# Fitting a nanobody to a Bacteroidales transposase

The surface covered by this nanobody lay across two helices and the neighboring loops of a Bacteroidales transposase, whose sequence here may represent a single domain. It offered aromatic and aliphatic side chains for packing, interspersed with polar groups for hydrogen bonding. Nothing was measured: all structures and binding outcomes were computed predictions.

Target sequence: MNNSIFNDFVVHFATASITSLVESFNSQVGNRGFTSARAAHDVALIRELIRRGIDVSAVYDGKWISFAKRVVLNNNKLEIAG

Starting nanobody: QVQLVESGGGLVQAGGSLRLSCAASGSTSDVYIMGWYRQAPGKQREVVATSAPLYRPDYADSVKGRFTISRDNDKNTVDLQMNNLKPEDTADYYCRARQAVGYDYDIDYWGQGTQVTVSS

Modelled complex:
Amino acid sequence: MNNSIFNDFVVHFATASITSLVESFNSQVGNRGFTSARAAHDVALIRELIRRGIDVSAVYDGKWISFAKRVVLNNNKLEIAG
Amino acid sequence: QVQLVESGGGLVQAGGSLRLSCAASGSTSDVYIMGWYRQAPGKQREVVATSAPLYRPDYADSVKGRFTISRDNDKNTVDLQMNNLKPEDTADYYCRARQAVGYDYDIDYWGQGTQVTVSS
């Protein structure tokens, strides 16, 4: 079997609402533990946001992602909430 | 089945540098987290540095600013550049890879270790 949990997240996010994607991002905020499932989830999540043309520059610099603060979506851009 | 092969250990004078390398082979899909650990005589094994895709590397406080972990996903390698080495860095260094099994569980793989000795 050649399927991976990363591919499962990719498929799941491809049909998720934009509201669901933002909620998925915010569910990771403040979580400092690493697990393999989290790593796969977060990679798939940021990839889908980018594929949809969402501006993720507030939380992703092209190399590293930050889950330090919650976000909201405004005008096709993730912005730091509060 | 993931096999980890470490290289780069040895004897170095204090203030010197070493670069450790760890190559992963076998069934490496779903290996997302890799890292370096060390164990000095009489001490518990401790994390030195951890790497995961898209995440800024995490380092033990005792090595911040001196050690740099880097990962090449195309080659399935993780390296540890160790600069300004101190006698306190003397230890067996181990590569670790974590492979996802479903959504709930990781399998850990460890290399056999490579010895780093820092003489004063």
């Amino acid at each position: 079997m050649n399927n991976s949990i990363f591919n499962d997240f990719v498929v799941h996010f491809a049909t998720a609402s934009i509201t669901s994607l933002v909620e998925s991002f915010n569910s990771q905020v403040g979580n400092r533990g690493f697990t393999s499932a989290r790593a796969a989830h977060d990679v798939a999540l940021i990839r889908e946001l980018i594929r949809r043309g969402i501006d993720v520059s507030a939380v992703y610099d092209g190399k590293w992602i930050s889950f330090a603060k919650r976000v909201v979506l405004n005008n096709n851009k993730l912005e730091i909430a509060g | 089945q993931v096999q980890l092969v470490e290289s780069g250990g040895g004897l170095v004078q204090a203030g010197g540098s070493l670069r450790l390398s760890c190559a992963a082979s076998g069934s490496t899909s779903d290996v997302y987290i890799m890292g370096w650990y060390r164990q000095a005589p009489g001490k518990q094994r401790e994390v030195v540095a951890t790497s995961a895709p898209l995440y800024r590397p995490d380092y033990a406080d005792s090595v911040k600013g001196r050690f740099t972990i880097s990962r090449d996903n195309d080659k399935n390698t993780v390296d540890l550049q160790m600069n300004n080495l101190k006698p306190e860095d003397t230890a067996d260094y181990y590569c670790r890879a974590r492979q996802a099994v479903g959504y709930d569980y990781d399998i850990d793989y460890w290399g056999q270790g490579t010895q780093v000795t820092v003489s004063s």

Residues are numbered sequentially along each chain, without an antibody numbering scheme. All three binding loops of the nanobody, CDR1, CDR2 and CDR3, touched the target. Each variant was built from and compared with the current lead, initially the starting nanobody.

## CDR3 and CDR2 against the helices

The Y103F+D106L variant was predicted to bind far less strongly than the current lead. In CDR3, Y103 had rested against target I5, D8 and F9 and hydrogen-bonded to D8, while binder D106 had bonded to target S36. The replacements removed both polar groups, and the nanobody could no longer be placed reliably. Their separate effects were unknown, and neither was kept.

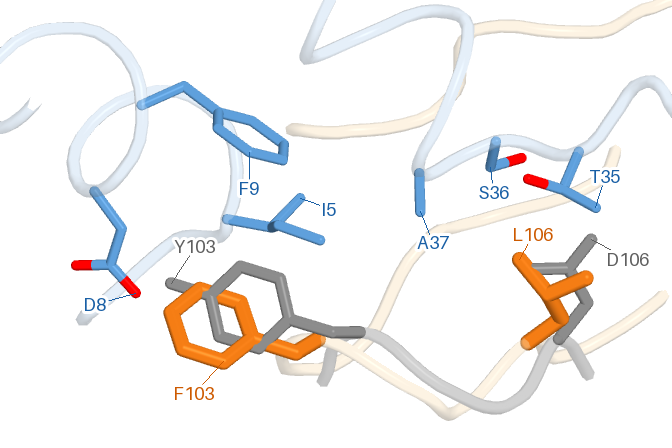
Y103F+D106L near target I5, D8, F9 and S36, with old side chains in gray, new ones in orange and target residues in blue. These views use one predicted model apiece and draw its polar contacts as dashes; the text follows the consensus of the predictions, so the two can differ.

For P53F, the computed consequence was much weaker binding. Binder P53 had only grazed target V43, and the variant gave no dependable complex, so contacts did not explain the loss. Exchanging a rigid proline for a bulky aromatic residue may have disturbed the shape of CDR2.

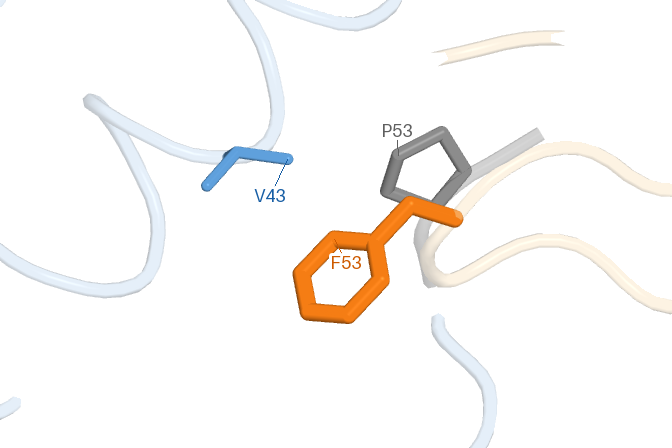
P53F beside target V43.

With D106G included, the binder was expected to fall far behind the current lead. Glycine removed the side chain that had bonded to target S36, and no convincing binding mode emerged. This single replacement showed that position 106 was sensitive on its own, perhaps through lost polar contact or added loop flexibility.

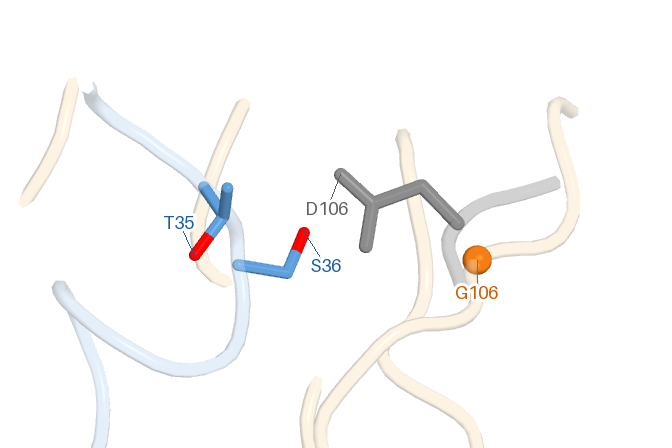
D106G beside target T35 and S36.

The D106N variant was dropped, with far poorer predicted binding and an uncertain position on the target. Asparagine resembles aspartate in size and can form hydrogen bonds, but has no charge. Target S36 lay at the start of a helix, where free backbone NH groups often favor a carboxylate. A preference for negative charge would fit the leucine, glycine and asparagine results alike.

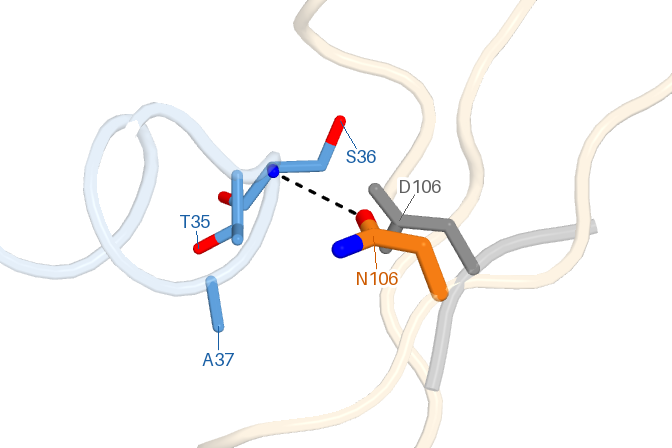
D106N beside target T35, S36 and A37.

## CDR1 and the target's N-terminal region

Where D30L was made, predicted affinity slipped. Binder D30 had hydrogen-bonded to the backbone of target I5, in the first turn of the N-terminal helix. Leucine instead lay against target N2 and N3, and this packing apparently did not repay the lost bond.

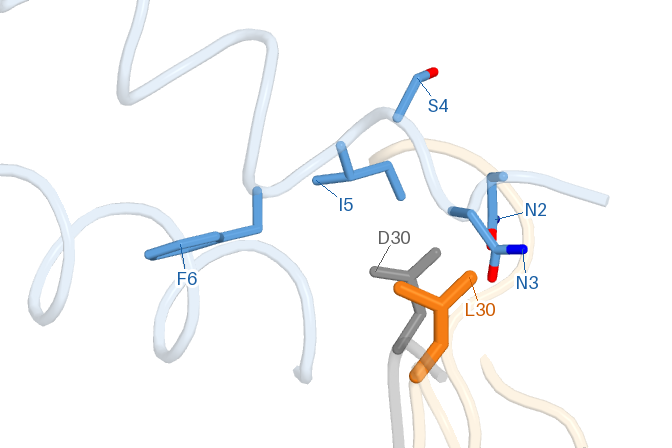
D30L alongside target N2, N3, S4, I5 and F6.

Assessed against the current lead, D30Y+I33T+Y103R bound much less strongly in the model. It altered three binder contacts at once: the D30 bond to target I5, the packing of I33 along target F34, T35 and S36, and the Y103 ring against target I5, D8 and F9. With no trustworthy complex to inspect, the loss could not be assigned to any one replacement.

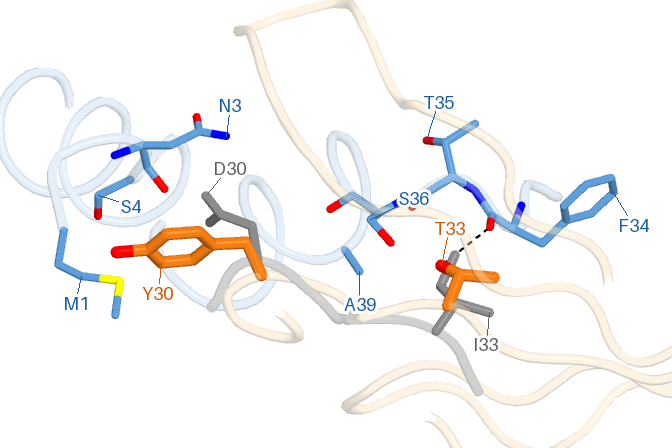
D30Y+I33T with target N3, S4, F34, T35 and S36.

For D30N+T50S, predicted binding held about level. Binder N30 hydrogen-bonded to target N3, S4 and I5, while binder position 50 made no persistent contact with either side chain. The contrast with leucine suggested that position 30 depended more on hydrogen bonding than on charge. Without a gain, the starting nanobody remained the current lead.

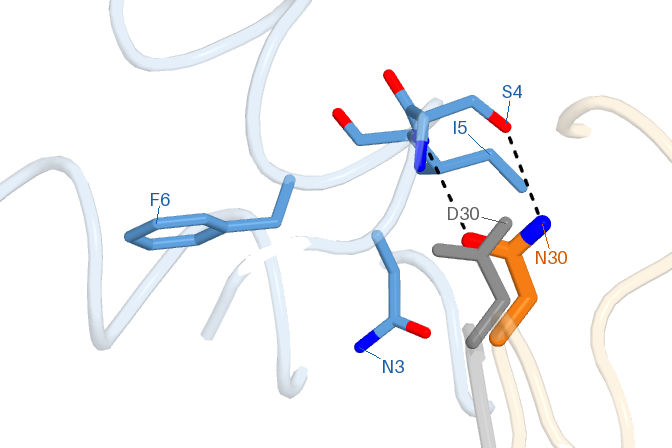
D30N alongside target N3, S4, I5 and F6.

## The target's second helix and adjoining loops

A binder carrying Y32Q+Y55K was predicted to underperform the current lead by a wide margin. Binder Y32 had covered target F6, S36 and A40 and bonded to the F6 backbone. Binder Y55 had met target F34 and F67 and bonded to R38 and D42. The variant found no well-defined placement, plausibly because flexible polar side chains were poor substitutes for two broad rings.

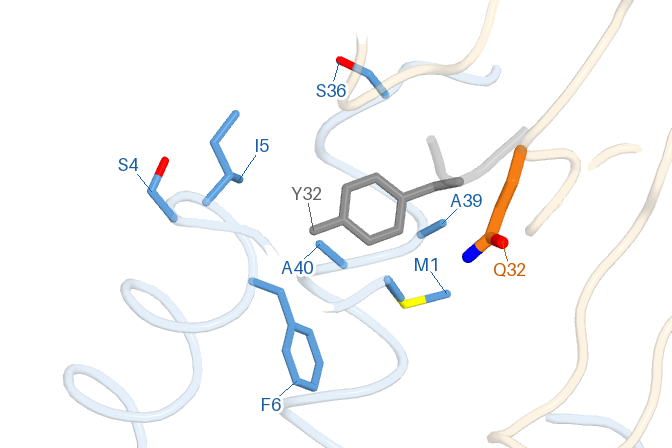
Y32Q among target F6, S36, A39 and A40.

The R98S variant was kept: it was predicted to bind better and became the current lead. Binder R98 had reached the backbone of target F34. After the replacement, the backbones of binder S98, Y32 and I33 all bonded to target S36, and binder D30 gained a bond to the backbone of target F6. Removing the long, positive arginine may have let the loops settle around target S36.

The gain came although binder Y55 stopped packing against target D42 and binder D106 lost its bond to target S36. That bond alone was therefore unlikely to explain the earlier sensitivity of position 106.

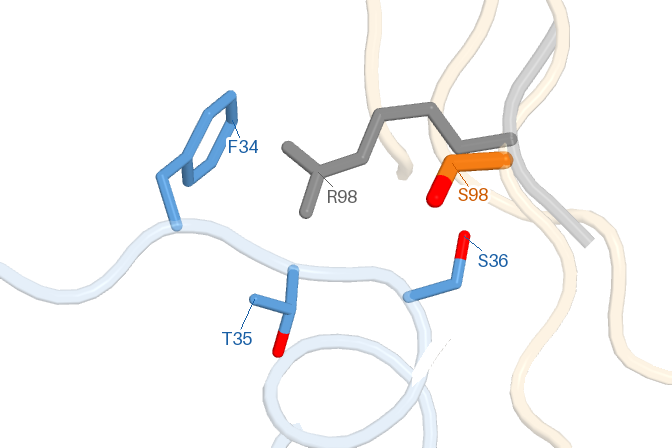
R98S beside target F34, T35 and S36.

Where Y55M+R56L was introduced, computed affinity fell. Binder M55 still touched target F34 and F67 but lacked tyrosine's bonds to target R38 and D42. Binder L56 lay against target W64, as arginine had. Elsewhere, binder P53 gained contact with target A39, while binder Y32 lost its packing against target F6. The missing ring, hydroxyl or positive charge could each have contributed, and the pair was discarded.

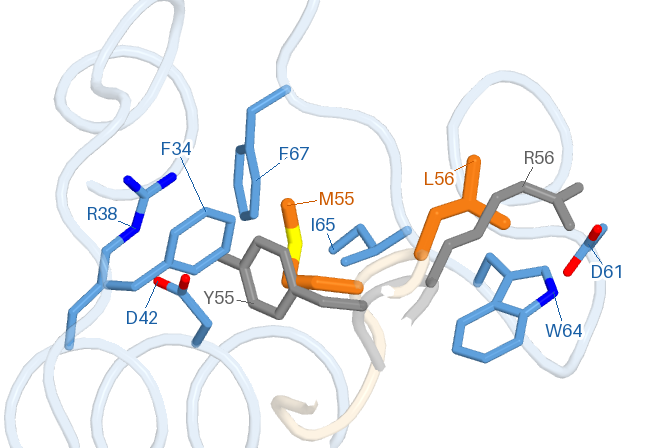
Y55M+R56L among target F34, R38, D42, W64 and F67.

The Y32W+Y55F variant was modelled as binding more strongly than the current lead, and both replacements were carried forward alongside R98S. The larger ring of binder W32 retained target F6, S36, A39 and A40 and extended to V43. Binder F55 gave up the bonds to target R38 and D42, kept F34 and F67, and added packing against A39, D42 and V43.

Broader nonpolar contact probably accounted for the gain, although neither replacement was tested alone. The hydroxyl at position 55 was dispensable in this setting.

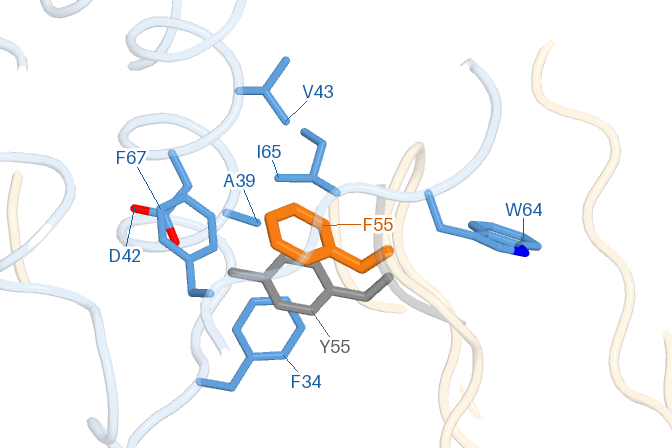
Y55F among target F34, A39, D42, V43 and F67.

## The N-terminal and C-terminal sides of the site

The predicted consequence of D30Y was a large loss of binding. Binder D30 had nestled against target S4 and I5 and bonded to the backbones of I5 and F6, whereas tyrosine only rested on target N3. Contacts from binder F55 to target V43 and from binder A100 to target I5 also disappeared. Together with the leucine and asparagine variants, this suggested that the helix end suited a compact hydrogen-bond acceptor.

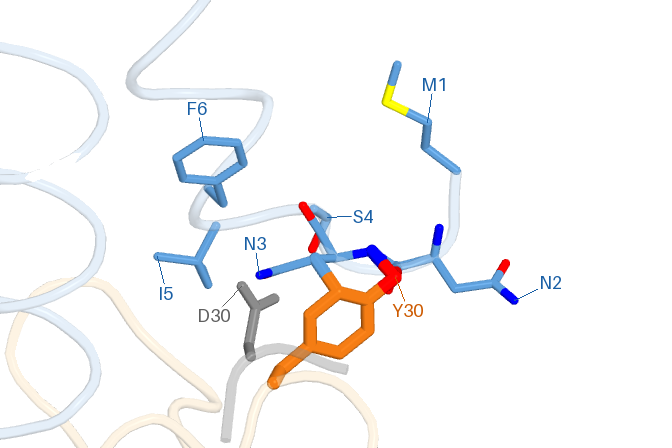
D30Y alongside target residues M1 through F6.

With P53I+L54M+S98Q included, the binder was expected to outbind the current lead, and it took over that role. Binder M54 preserved leucine's packing against target V43 and I65 and its backbone pairing with I65, while also reaching target Y60. Binder I53 only brushed target V43, and binder Q98 kept the bond from its backbone to target S36.

Elsewhere, binder D30 shifted its packing from target S4 to N3 and gained hydrogen bonds to both, while binder F55 lost contact with target V43. The reach of methionine was a plausible contributor, but the credit belonged to the three replacements together.

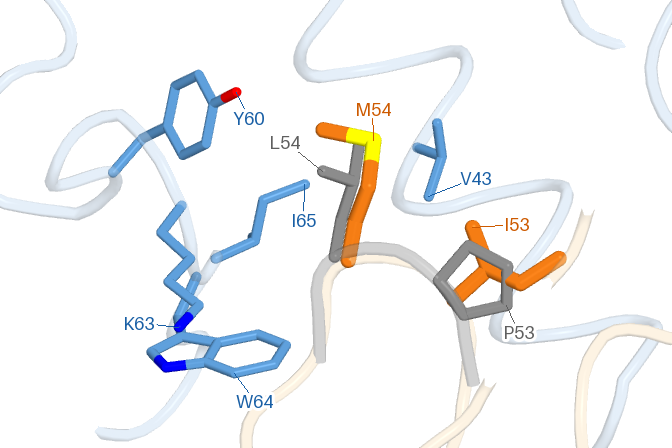
P53I+L54M among target V43, Y60, W64 and I65.

## The neighborhood of target S36

The Q99S variant was set aside for weaker predicted binding. Both side chains merely skimmed target S36, so direct contacts offered little explanation. Binder Q98 engaged target S36 more closely, but binder D30 lost its contacts with target N3 and its bond to the S4 backbone, suggesting an indirect effect.

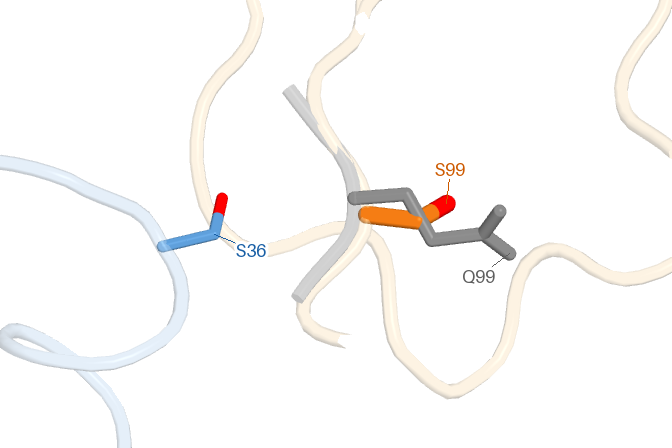
Q99S beside target S36.

Where I33A was made, predicted affinity dropped steeply. Binder I33 had lain across target F34, T35 and S36, with its backbone bonded to S36. Alanine could in principle make the same backbone bond, yet no reliable complex formed in the model. The branched side chain therefore seemed important for seating CDR1.

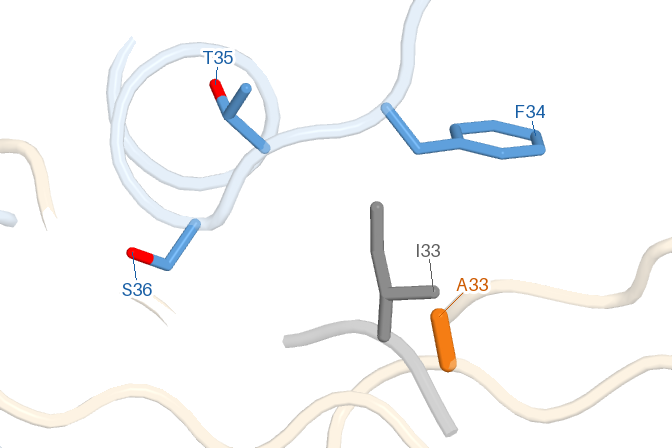
I33A beside target F34, T35 and S36.

The I53N+A100T+Y103F variant was computed to bind less strongly than the current lead. Binder N53 remained marginal to the interface, and binder F103 kept its packing but lost the bond to target D8. Binder T100 retained alanine's contacts with target I5, S36 and A37 and added hydrogen bonds to the latter two.

Binder D30 and Q98 also gained bonds to target S36, and binder F55 regained target V43, but D30 again let go of target N3 and the S4 backbone. New hydrogen bonds thus did not guarantee a better prediction, and no single replacement could be blamed.

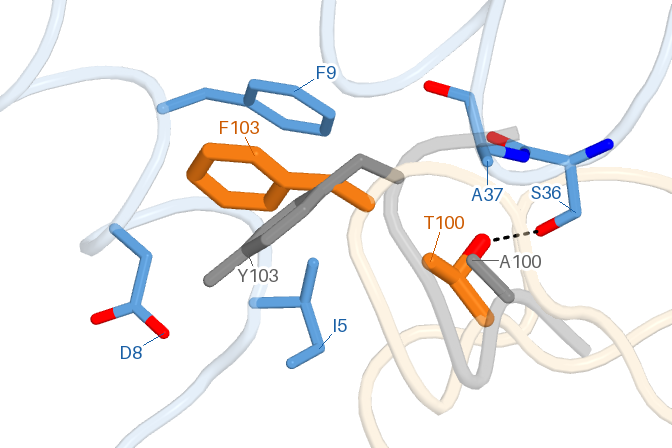
A100T+Y103F among target I5, D8, F9, S36 and A37.

For A100V, modelled binding worsened. Valine touched the same target residues as alanine, I5, S36 and A37, while binder D30 lost its hold on target N3 and the S4 backbone. A branched side chain between the two target helices may have nudged the nanobody aside, an interpretation that also fitted the threonine variant.

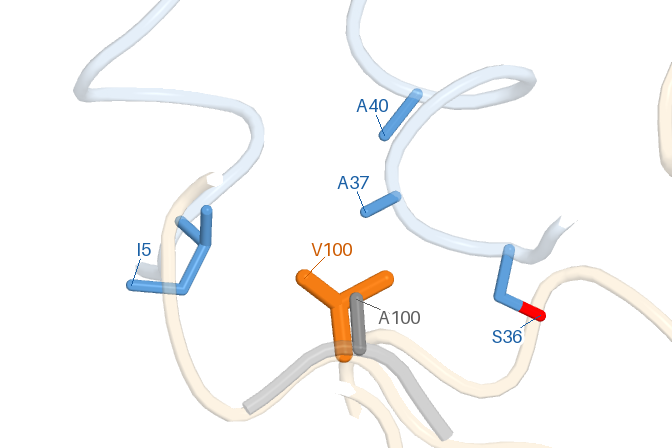
A100V among target I5, S36, A37 and A40.

## The whole interface

The best design was the lead established by P53I+L54M+S98Q. It differed from the start by Y32W+P53I+L54M+Y55F+R98Q and was predicted to bind far better, with a confidently modelled interface.

Final nanobody: QVQLVESGGGLVQAGGSLRLSCAASGSTSDVWIMGWYRQAPGKQREVVATSAIMFRPDYADSVKGRFTISRDNDKNTVDLQMNNLKPEDTADYYCRAQQAVGYDYDIDYWGQGTQVTVSS

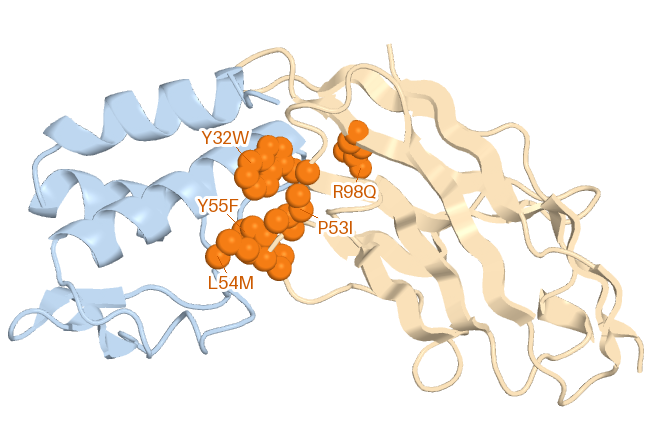
The final complex, with the target in pale blue, the binder in pale orange and side chains that differ from the start as orange spheres.

The predictions favored compact polar side chains at the starts of both target helices. Binder position 30 suited aspartate, or apparently asparagine, against the backbone of target S4, I5 and F6. Binder position 106 favored aspartate, which in the final complex bonded to the backbone of target S36 and A37.

Around these anchors, the favored binder packed broadly: W32 bridged the helices, I33 covered target F34 to S36, M54 reached target V43, Y60 and I65, and F55 met target F34 and F67. It also retained Y103, bonded to target D8, and R56, which lay against target W64 and formed a salt bridge with target D61, although neither was tested alone. Binder position 98 did better with serine than arginine and accommodated glutamine in combination.

The predictions argued against leucine or tyrosine at binder position 30, removing the charge at 106, trimming I33 or Q99, placing phenylalanine at 53, enlarging A100, and exchanging both rings at 32 and 55 for flexible polar side chains.